Notebook: a nanobody against a nuclear receptor domain-containing protein

The target is a nuclear receptor domain-containing protein from Thelazia callipaeda; the sequence may be one domain of it.

Target sequence: MVKKLCKICKRKATGRHYGVESCEACKCFFRRVAKSRVKYYCQNGGSCKIDLDKRSSCQACRFNLCIDAGMTFLRK

Starting nanobody, numbered straight along the chain: QVQLQESGGGLVQAGGSLRLSCAASGNLDYIFRMGWYRQAPGKERELVAGIYPNIPPRYADSVKGRFTISRDNAKNTVYLQMNSLKPEDTAVYYCAVITVEDIDSDDGYDYWGQGTQVTVSS

The two are predicted to dock like this:
């Protein structure tokens, strides 16, 4: 038996959100950032590891991981 | 409705440069991504470069360091500067825009140009 993991942060997935098997936290994060007028910058060269258990994460790199995993608003 | 007009394709020798343009018009209130895709004969369409409103541009590994995407917000125009062109870059290049219907919707739509041919000769 293989539990489904979030493609972005590796926590337990809650389903497919925006086309990607993901957890609720990454679902809500993607929706908020994609619609935000705020610009996000990586201060460490764009390769930050994302670990939501450690409370600090680079929002730009986390959004990049959402994009790389395939998150989008297209209907299917 | 969004309309896209591509221009700038053509024939160029290896090592040369081209600049593609994509003028967007229509309802552009909530753009998720503007970008360039390409499709070579016998291959699947691939994302070459994308601009998002809230993070830096992203590029396919095969074009990093050679291609630069940029946007002129006043003209709603996206550019792809292609330097150090290789025969492997030969493809039809498509401008594409993905929108979000509104701030409260999870639905979006994609819009595509008709494509512009880029041919890189040896």
């Amino acid at each position: 038996m293989v539990k489904k993991l979030c493609k972005i942060c590796k926590r337990k997935a809650t389903g497919r959100h925006y086309g990607v098997e993901s957890c609720e936290a990454c679902k809500c994060f993607f929706r908020r950032v994609a619609k935000s007028r705020v610009k996000y910058y990586c201060q460490n060269g764009g390769s930050c590891k994302i670990d939501l258990d450690k409370r600090s994460s680079c929002q730009a790199c986390r959004f990049n991981l959402c994009i790389d995993a395939g998150m989008t608003f297209l209907r299917k | 409705q969004v309309q896209l007009q591509e221009s700038g394709g053509g024939l160029v020798q290896a090592g040369g440069s081209l600049r593609l343009s994509c003028a967007a018009s229509g309802n552009l209130d909530y753009i998720f991504r503007m970008g360039w895709y390409r499709q070579a004969p016998g291959k699947e369409r691939e994302l070459v470069a994308g601009i998002y409103p809230n993070i830096p541009p992203r590029y396919a590994d095969s074009v990093k360091g050679r291609f630069t995407i940029s946007r002129d917000n006043a003209k709603n125009t996206v550019y792809l500067q292609m330097n150090s062109l290789k025969p492997e870059d030969t493809a039809v290049y498509y401008c594409a825009v993905i929108t979000v219907e509104d701030i409260d919707s999870d639905d979006g739509y994609d819009y595509w140009g008709q494509g512009t041919q880029v041919t890189v000769s040896s």

Every structure and every verdict on binding below is computed; nothing here has been measured.

The first design carries Y52F + D102S + D106Y, and it comes out behind the starting nanobody in the prediction. Y52, in CDR2, packs against the target's I67. In CDR3, D102 only comes near the target's K35, while D106 hydrogen-bonds and packs with Y18 and forms a salt bridge with R31. The model gives no reliable placement for the variant, so its new contacts are unknown. Losing the negative charge opposite R31 may contribute, but the three mutations are not separated. The starting nanobody remains the template.

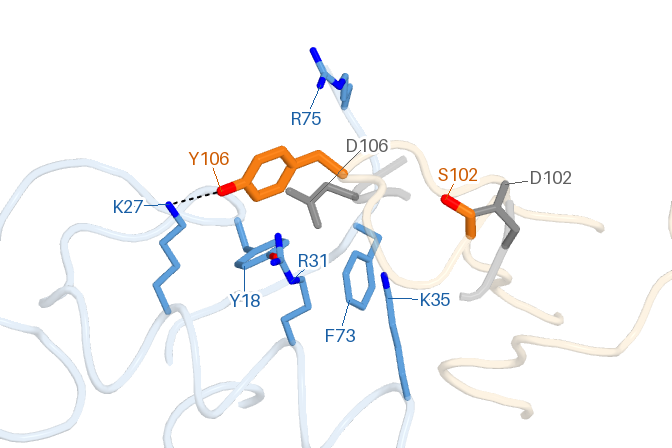
Close-up of D106Y and D102S, old side chains in gray and new ones in orange, with target residues including Y18, R31 and K35 in blue. Throughout, dashed lines are the polar contacts of just the one model drawn; the discussion ignores those that don't recur across predictions.

The next design has a single mutation, I103D in CDR3, and is predicted to boost binding. I103 packs on the target's K35 and hydrogen-bonds to it through its own backbone. D103 keeps that backbone bond and adds a salt bridge with K35. Nearby, V100 now packs on K35 and E101 gains a backbone hydrogen bond to it, while D107 no longer packs on R75. The likely reason is charge: an acid suits a lysine better than an oily side chain does. I103D is carried into the template.

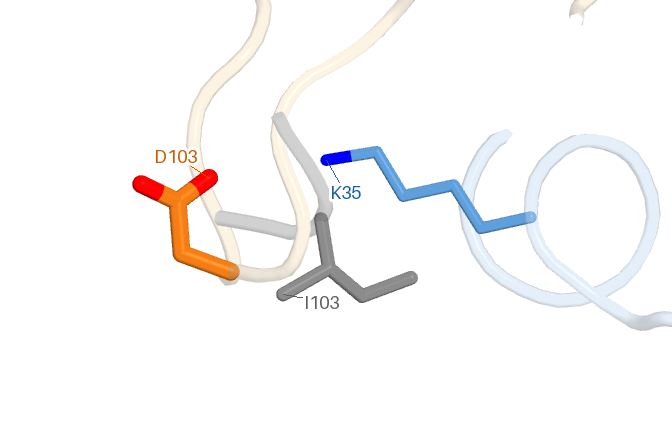
Close-up of I103D beside the target's K35.

Y52F + D103Y + D104G + S105T comes out behind the template. Y52 packs on the target's I67, D103 holds K35 by a salt bridge and a backbone hydrogen bond, D104 sits close to R31 and K35 without a firm contact, and S105 bonds to K35 through its backbone. The variant's pose is too uncertain to read. D103Y and D104G both remove negative charge from a basic part of the target, which may hurt, though the group hides each share. The template is unchanged.

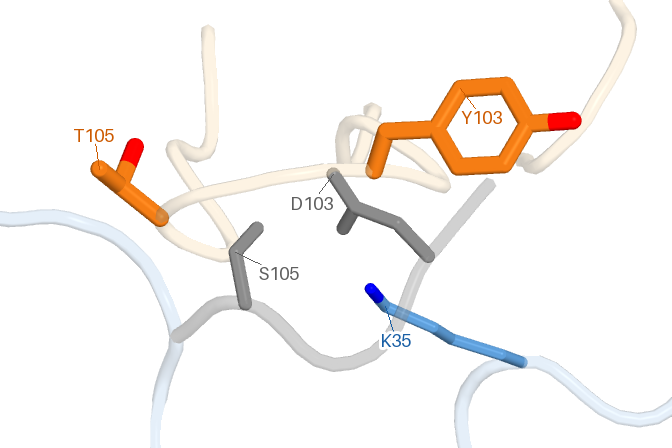
Close-up of S105T and D103Y near the target's K35.

I55T, alone in CDR2, is predicted to diminish binding. I55 packs on the target's F63. Threonine is smaller and more polar, so it probably offers that ring less oily surface, although no trustworthy pose shows what T55 does instead. The template keeps I55.

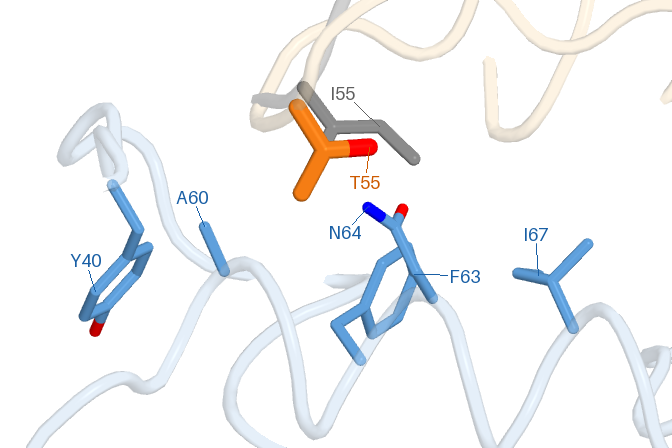
Close-up of I55T, with target residues including Y40, F63 and I67.

F32V + N54F + V100I + S105F falls far behind the template in the prediction. F32, in CDR1, packs among the target's F30, A34, I67, T72 and F73. N54 hydrogen-bonds to the backbone of V33, pairs backbone to backbone with Y40 and packs on it. V100 lies on K35 and F73, and S105 gives K35 a backbone hydrogen bond. The new contacts cannot be read with confidence. Valine is smaller than phenylalanine and has no ring, so it may fill the CDR1 contact poorly, but any of the four could matter. None is kept.

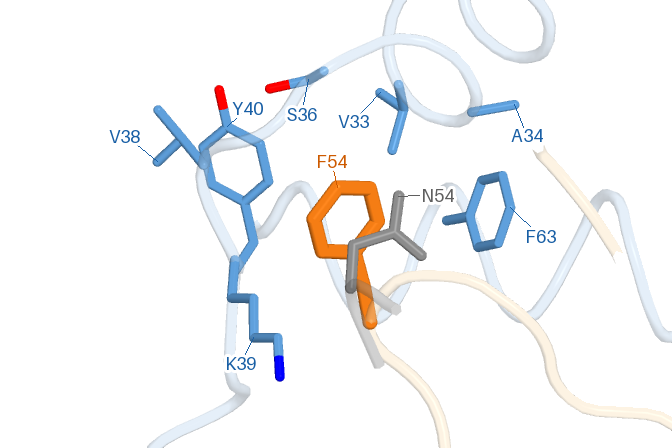
Close-up of N54F, with target residues including V33, K39, Y40 and F63.

F32Y + Y52T + N54S + S105N also comes out behind, and here the contacts can be followed. Y32 packs only on the target's A34 and F73, a smaller set than F32 had. T52 packs on F63 instead of I67. S54 retains the hydrogen bonds to V33 and Y40, still packs on Y40 and adds S36. The backbone bond at position 105 moves from K35 to R75. D106 gains packing on R31 and F73 and a salt bridge with K35, but D103 loses its own salt bridge with K35. The reduced packing at position 32 is one plausible cause among several. The template stands.

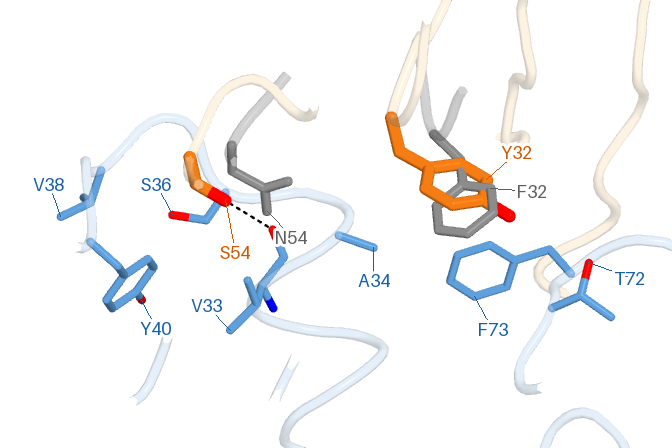
Close-up of N54S and F32Y, with target residues including V33, Y40 and F73.

Y52R, a lone mutation in CDR2, is predicted to diminish binding by a wide margin. Y52 rests on the target's I67. Arginine brings a positive charge and no aromatic ring to an oily neighbor, a probable mismatch, though its actual placement is unresolved. Y52 stays in the template.

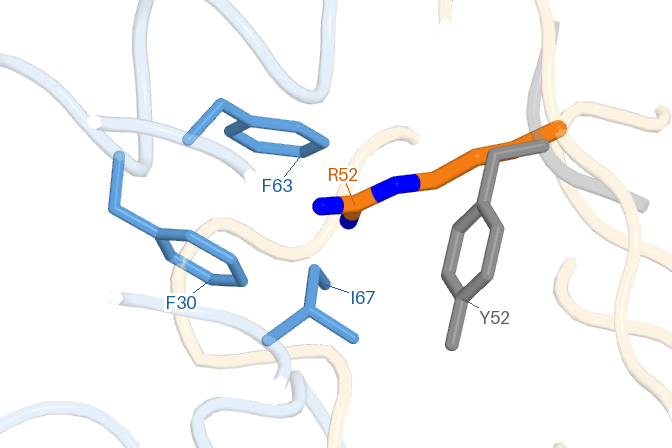
Close-up of Y52R laid onto the earlier design's pose, with the target's F30, F63 and I67.

I55T + V100F + D110Y comes out far ahead in the prediction. T55 packs on the target's Y40 and F63, where I55 touched F63 alone. F100 covers K35 and F73, as V100 did, with a larger aromatic side chain. D110 has no steady target contact, whereas Y110 hydrogen-bonds to T72 and to the backbone of F73, and packs on R75. N54 loses its packing on Y40. Since I55T on its own falls behind this same template, the gain probably depends on V100F, D110Y or the combination; their shares are not resolved. All three mutations enter the template.

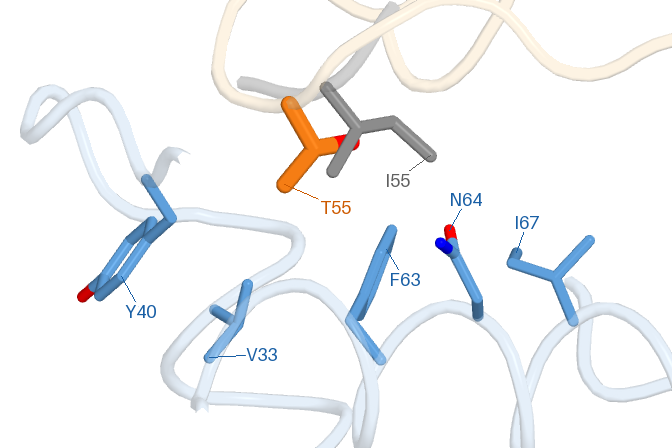
Close-up of I55T, with target residues including Y40, F63 and N64.

F32M + S105W + G108M lands far behind the new template in the prediction. F32 packs on the target's F30, A34, I67, T72 and F73; S105 has its backbone hydrogen bond to K35; and G108 pairs backbone to backbone with L74 and K76. No dependable pose shows which of these survive. Methionine is oily but lacks an aromatic ring, which may weaken the contact at position 32, yet the other two changes are equally open to blame. The template is untouched.

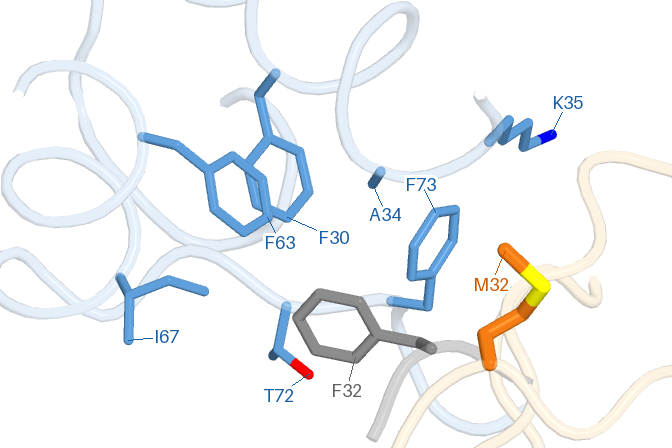
Close-up of F32M laid onto the earlier design's pose, with target residues including F30, I67 and F73.

F32E, made alone, is predicted to diminish binding greatly. The phenylalanine it replaces sits in CDR1 against the target's F30, A34, I67, T72 and F73. Glutamate puts a negative charge into these mostly oily surroundings, which likely carries a heavy cost. The variant's own contacts remain unclear, and F32 stays.

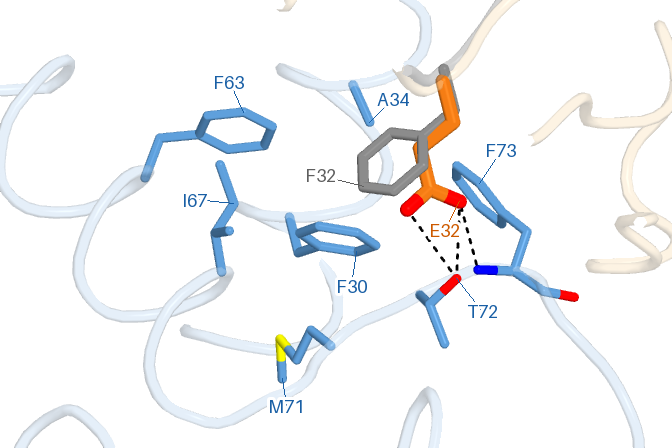
Close-up of F32E, with target residues including F30, I67, M71 and F73.

Y52I + S105E + Y109I + Y110F comes out far behind the template. Y52 packs on the target's I67, S105 bonds to K35 by its backbone, and Y109 lies on K76. Y110 hydrogen-bonds to T72 and to the backbone of F73, and packs on R75. Phenylalanine has no hydroxyl, so Y110F probably gives up those hydrogen bonds, but the model cannot place the variant firmly and four changes arrive together. None is carried forward.

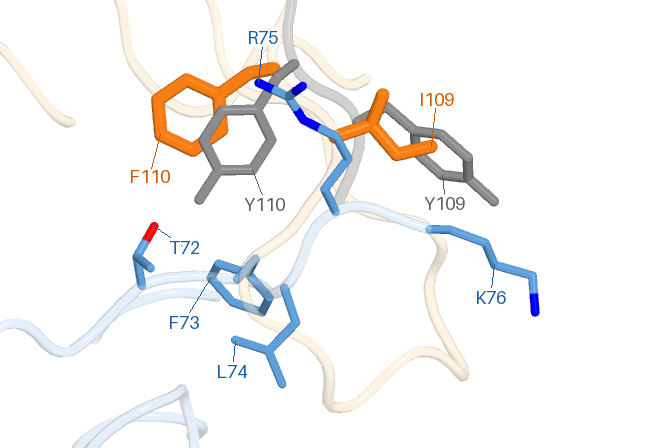
Close-up of Y110F and Y109I laid onto the earlier design's pose, with target residues including T72, F73 and K76.

P53I + T55S + E101Y + G108P is likewise predicted to diminish binding by a large margin. P53 and E101 make backbone hydrogen bonds to the target's K39 and K35, T55 packs on Y40 and F63, and G108 pairs with the backbones of L74 and K76. Proline restricts backbone hydrogen bonding, so G108P may disturb that pairing. With no settled pose, this stays a guess, and the template does not change.

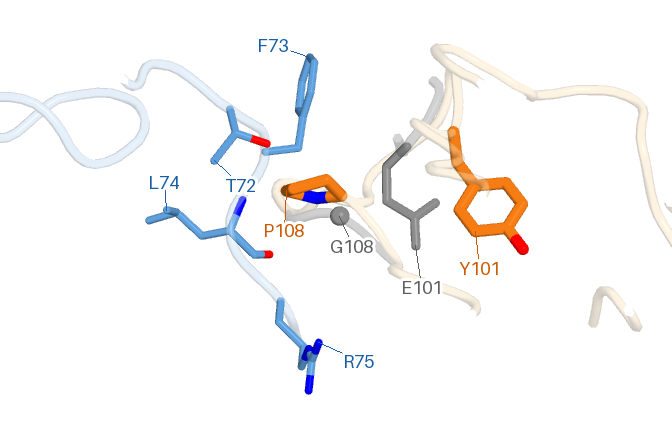
Close-up of G108P and E101Y laid onto the earlier design's pose, with the target's T72, F73, L74 and R75.

Y30N + R33L + Y52W + N54P comes out ahead of the template in the prediction. Y30 and R33, in CDR1, only approach the target's R37 and T72, and their replacements make no steady contact. W52 packs on I67 just as Y52 did. P54 gives up N54's hydrogen bonds to V33 and Y40 but packs on V33, K39, Y40, Y41, A60 and F63. T55's packing on Y40 and D103's salt bridge with K35 are lost, too. The broad new packing at P54 may outweigh these losses, though the group leaves its share unproven. All four mutations join the template.

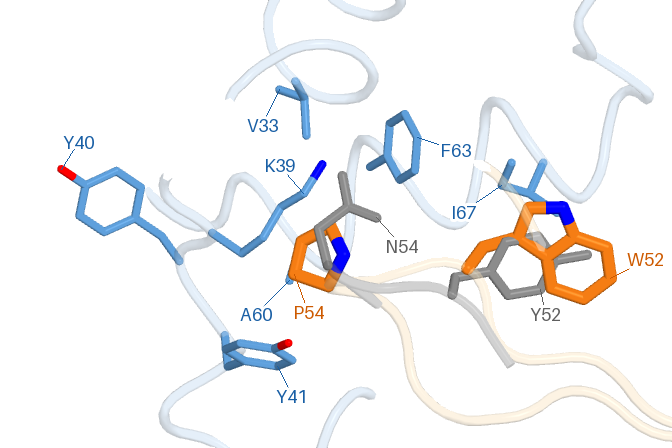
Close-up of N54P and Y52W, the old binder laid onto the new pose, with target residues including V33, Y40, F63 and I67.

I98M, by itself in CDR3, comes out behind. I98 only lies near the target's T72 and F73, and M98 does pack on F73. Meanwhile, Y110 loses its hydrogen bond to the backbone of F73, which may cost more than the added packing returns. I98 is retained.

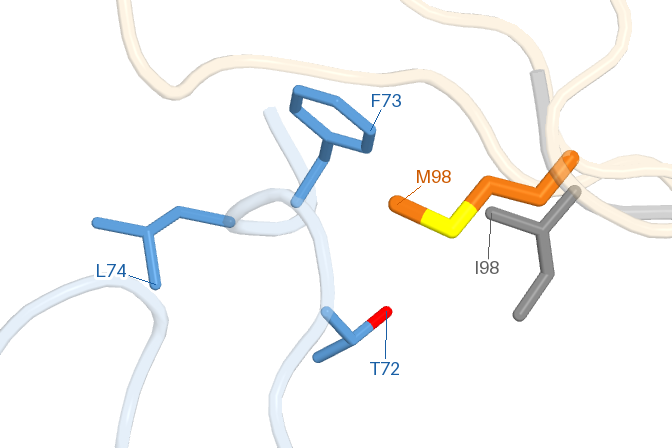
Close-up of I98M, with the target's T72, F73 and L74.

F100Q + D107Y + G108N falls far behind the template in the prediction. F100 packs on the target's A34, K35 and F73, D107 packs on K76 and forms a salt bridge with it, and G108 pairs with the backbones of L74 and K76. Glutamine is polar and has no ring, so it probably replaces F100's packing badly. The new pose is not dependable, and the three effects stay tangled. The template holds.

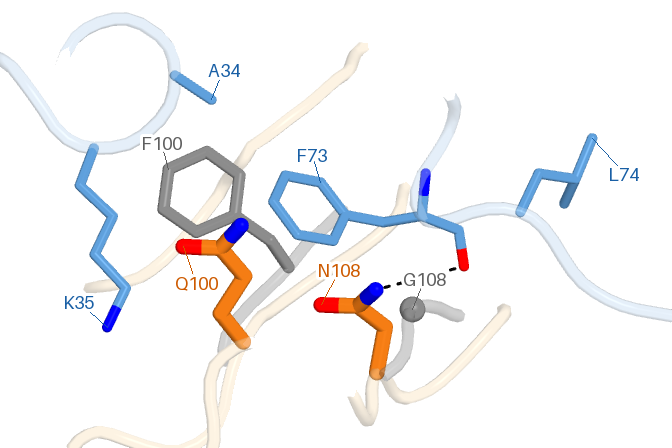
Close-up of F100Q and G108N, with the target's A34, K35, F73 and L74.

W52Y + P53S + Y109S comes out level with the template. Y52 packs on the target's F63 as well as I67 and adds a backbone hydrogen bond to K39. S53 trades packing on K39 for hydrogen bonds to K39 and the backbone of A34, while S109 loses Y109's contact with K76. Elsewhere, F32 gains packing on F63, T55 a backbone bond to K39, and D106 a hydrogen bond to the backbone of Y18; G108 loses its bond to K76. These gains and losses may roughly cancel, but the contacts alone do not settle it. The template is kept.

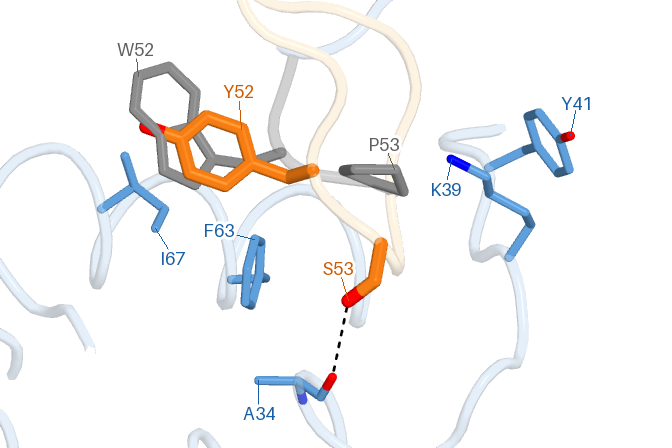
Close-up of W52Y and P53S, with target residues including A34, K39, F63 and I67.

The best design is therefore the template with I103D, I55T, V100F, D110Y, Y30N, R33L, Y52W and N54P, predicted to bind far better than the starting nanobody.

Final sequence: QVQLQESGGGLVQAGGSLRLSCAASGNLDNIFLMGWYRQAPGKERELVAGIWPPTPPRYADSVKGRFTISRDNAKNTVYLQMNSLKPEDTAVYYCAVITFEDDDSDDGYYYWGQGTQVTVSS

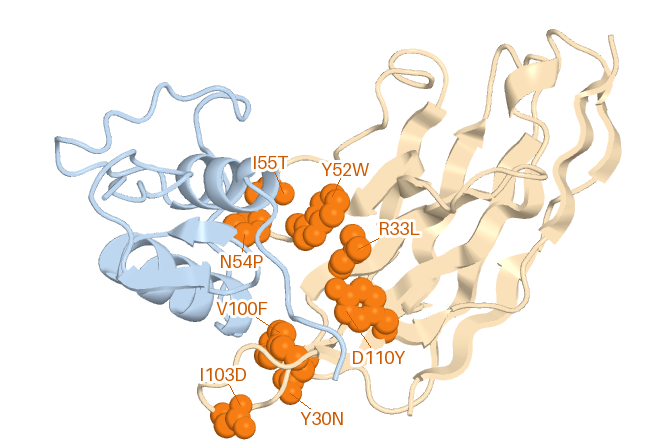
The whole final complex, target in pale blue and binder in pale orange, with side chains that differ from the start as orange spheres.

Taken together, the predictions favor a binder that meets this target's oily patch with aromatic side chains and its basic residues with acids. At position 32, phenylalanine serves the patch around F30, I67 and F73; glutamate alone is heavily penalized, and valine, tyrosine and methionine appear only in losing groups. Position 52 accepts tyrosine or tryptophan against I67, but not arginine. Position 54 appears to suit proline, and position 100 phenylalanine, though both arrive within groups. Position 55 depends on context: threonine loses alone yet belongs to the best design.

An acid at 103 helps when tested alone, even though its salt bridge with K35 is absent from the final model, where the backbone bond remains. D106 and D107 also face a basic surface, and groups that replace them with tyrosine lose. Tyrosine at 110 offers both hydrogen bonding and packing. G108 and S105 meet the target through their backbones, and every group that changes either one falls behind, so leaving them alone is the cautious choice. What to avoid most clearly is charge at positions 32 and 52; the grouped results are weaker guides.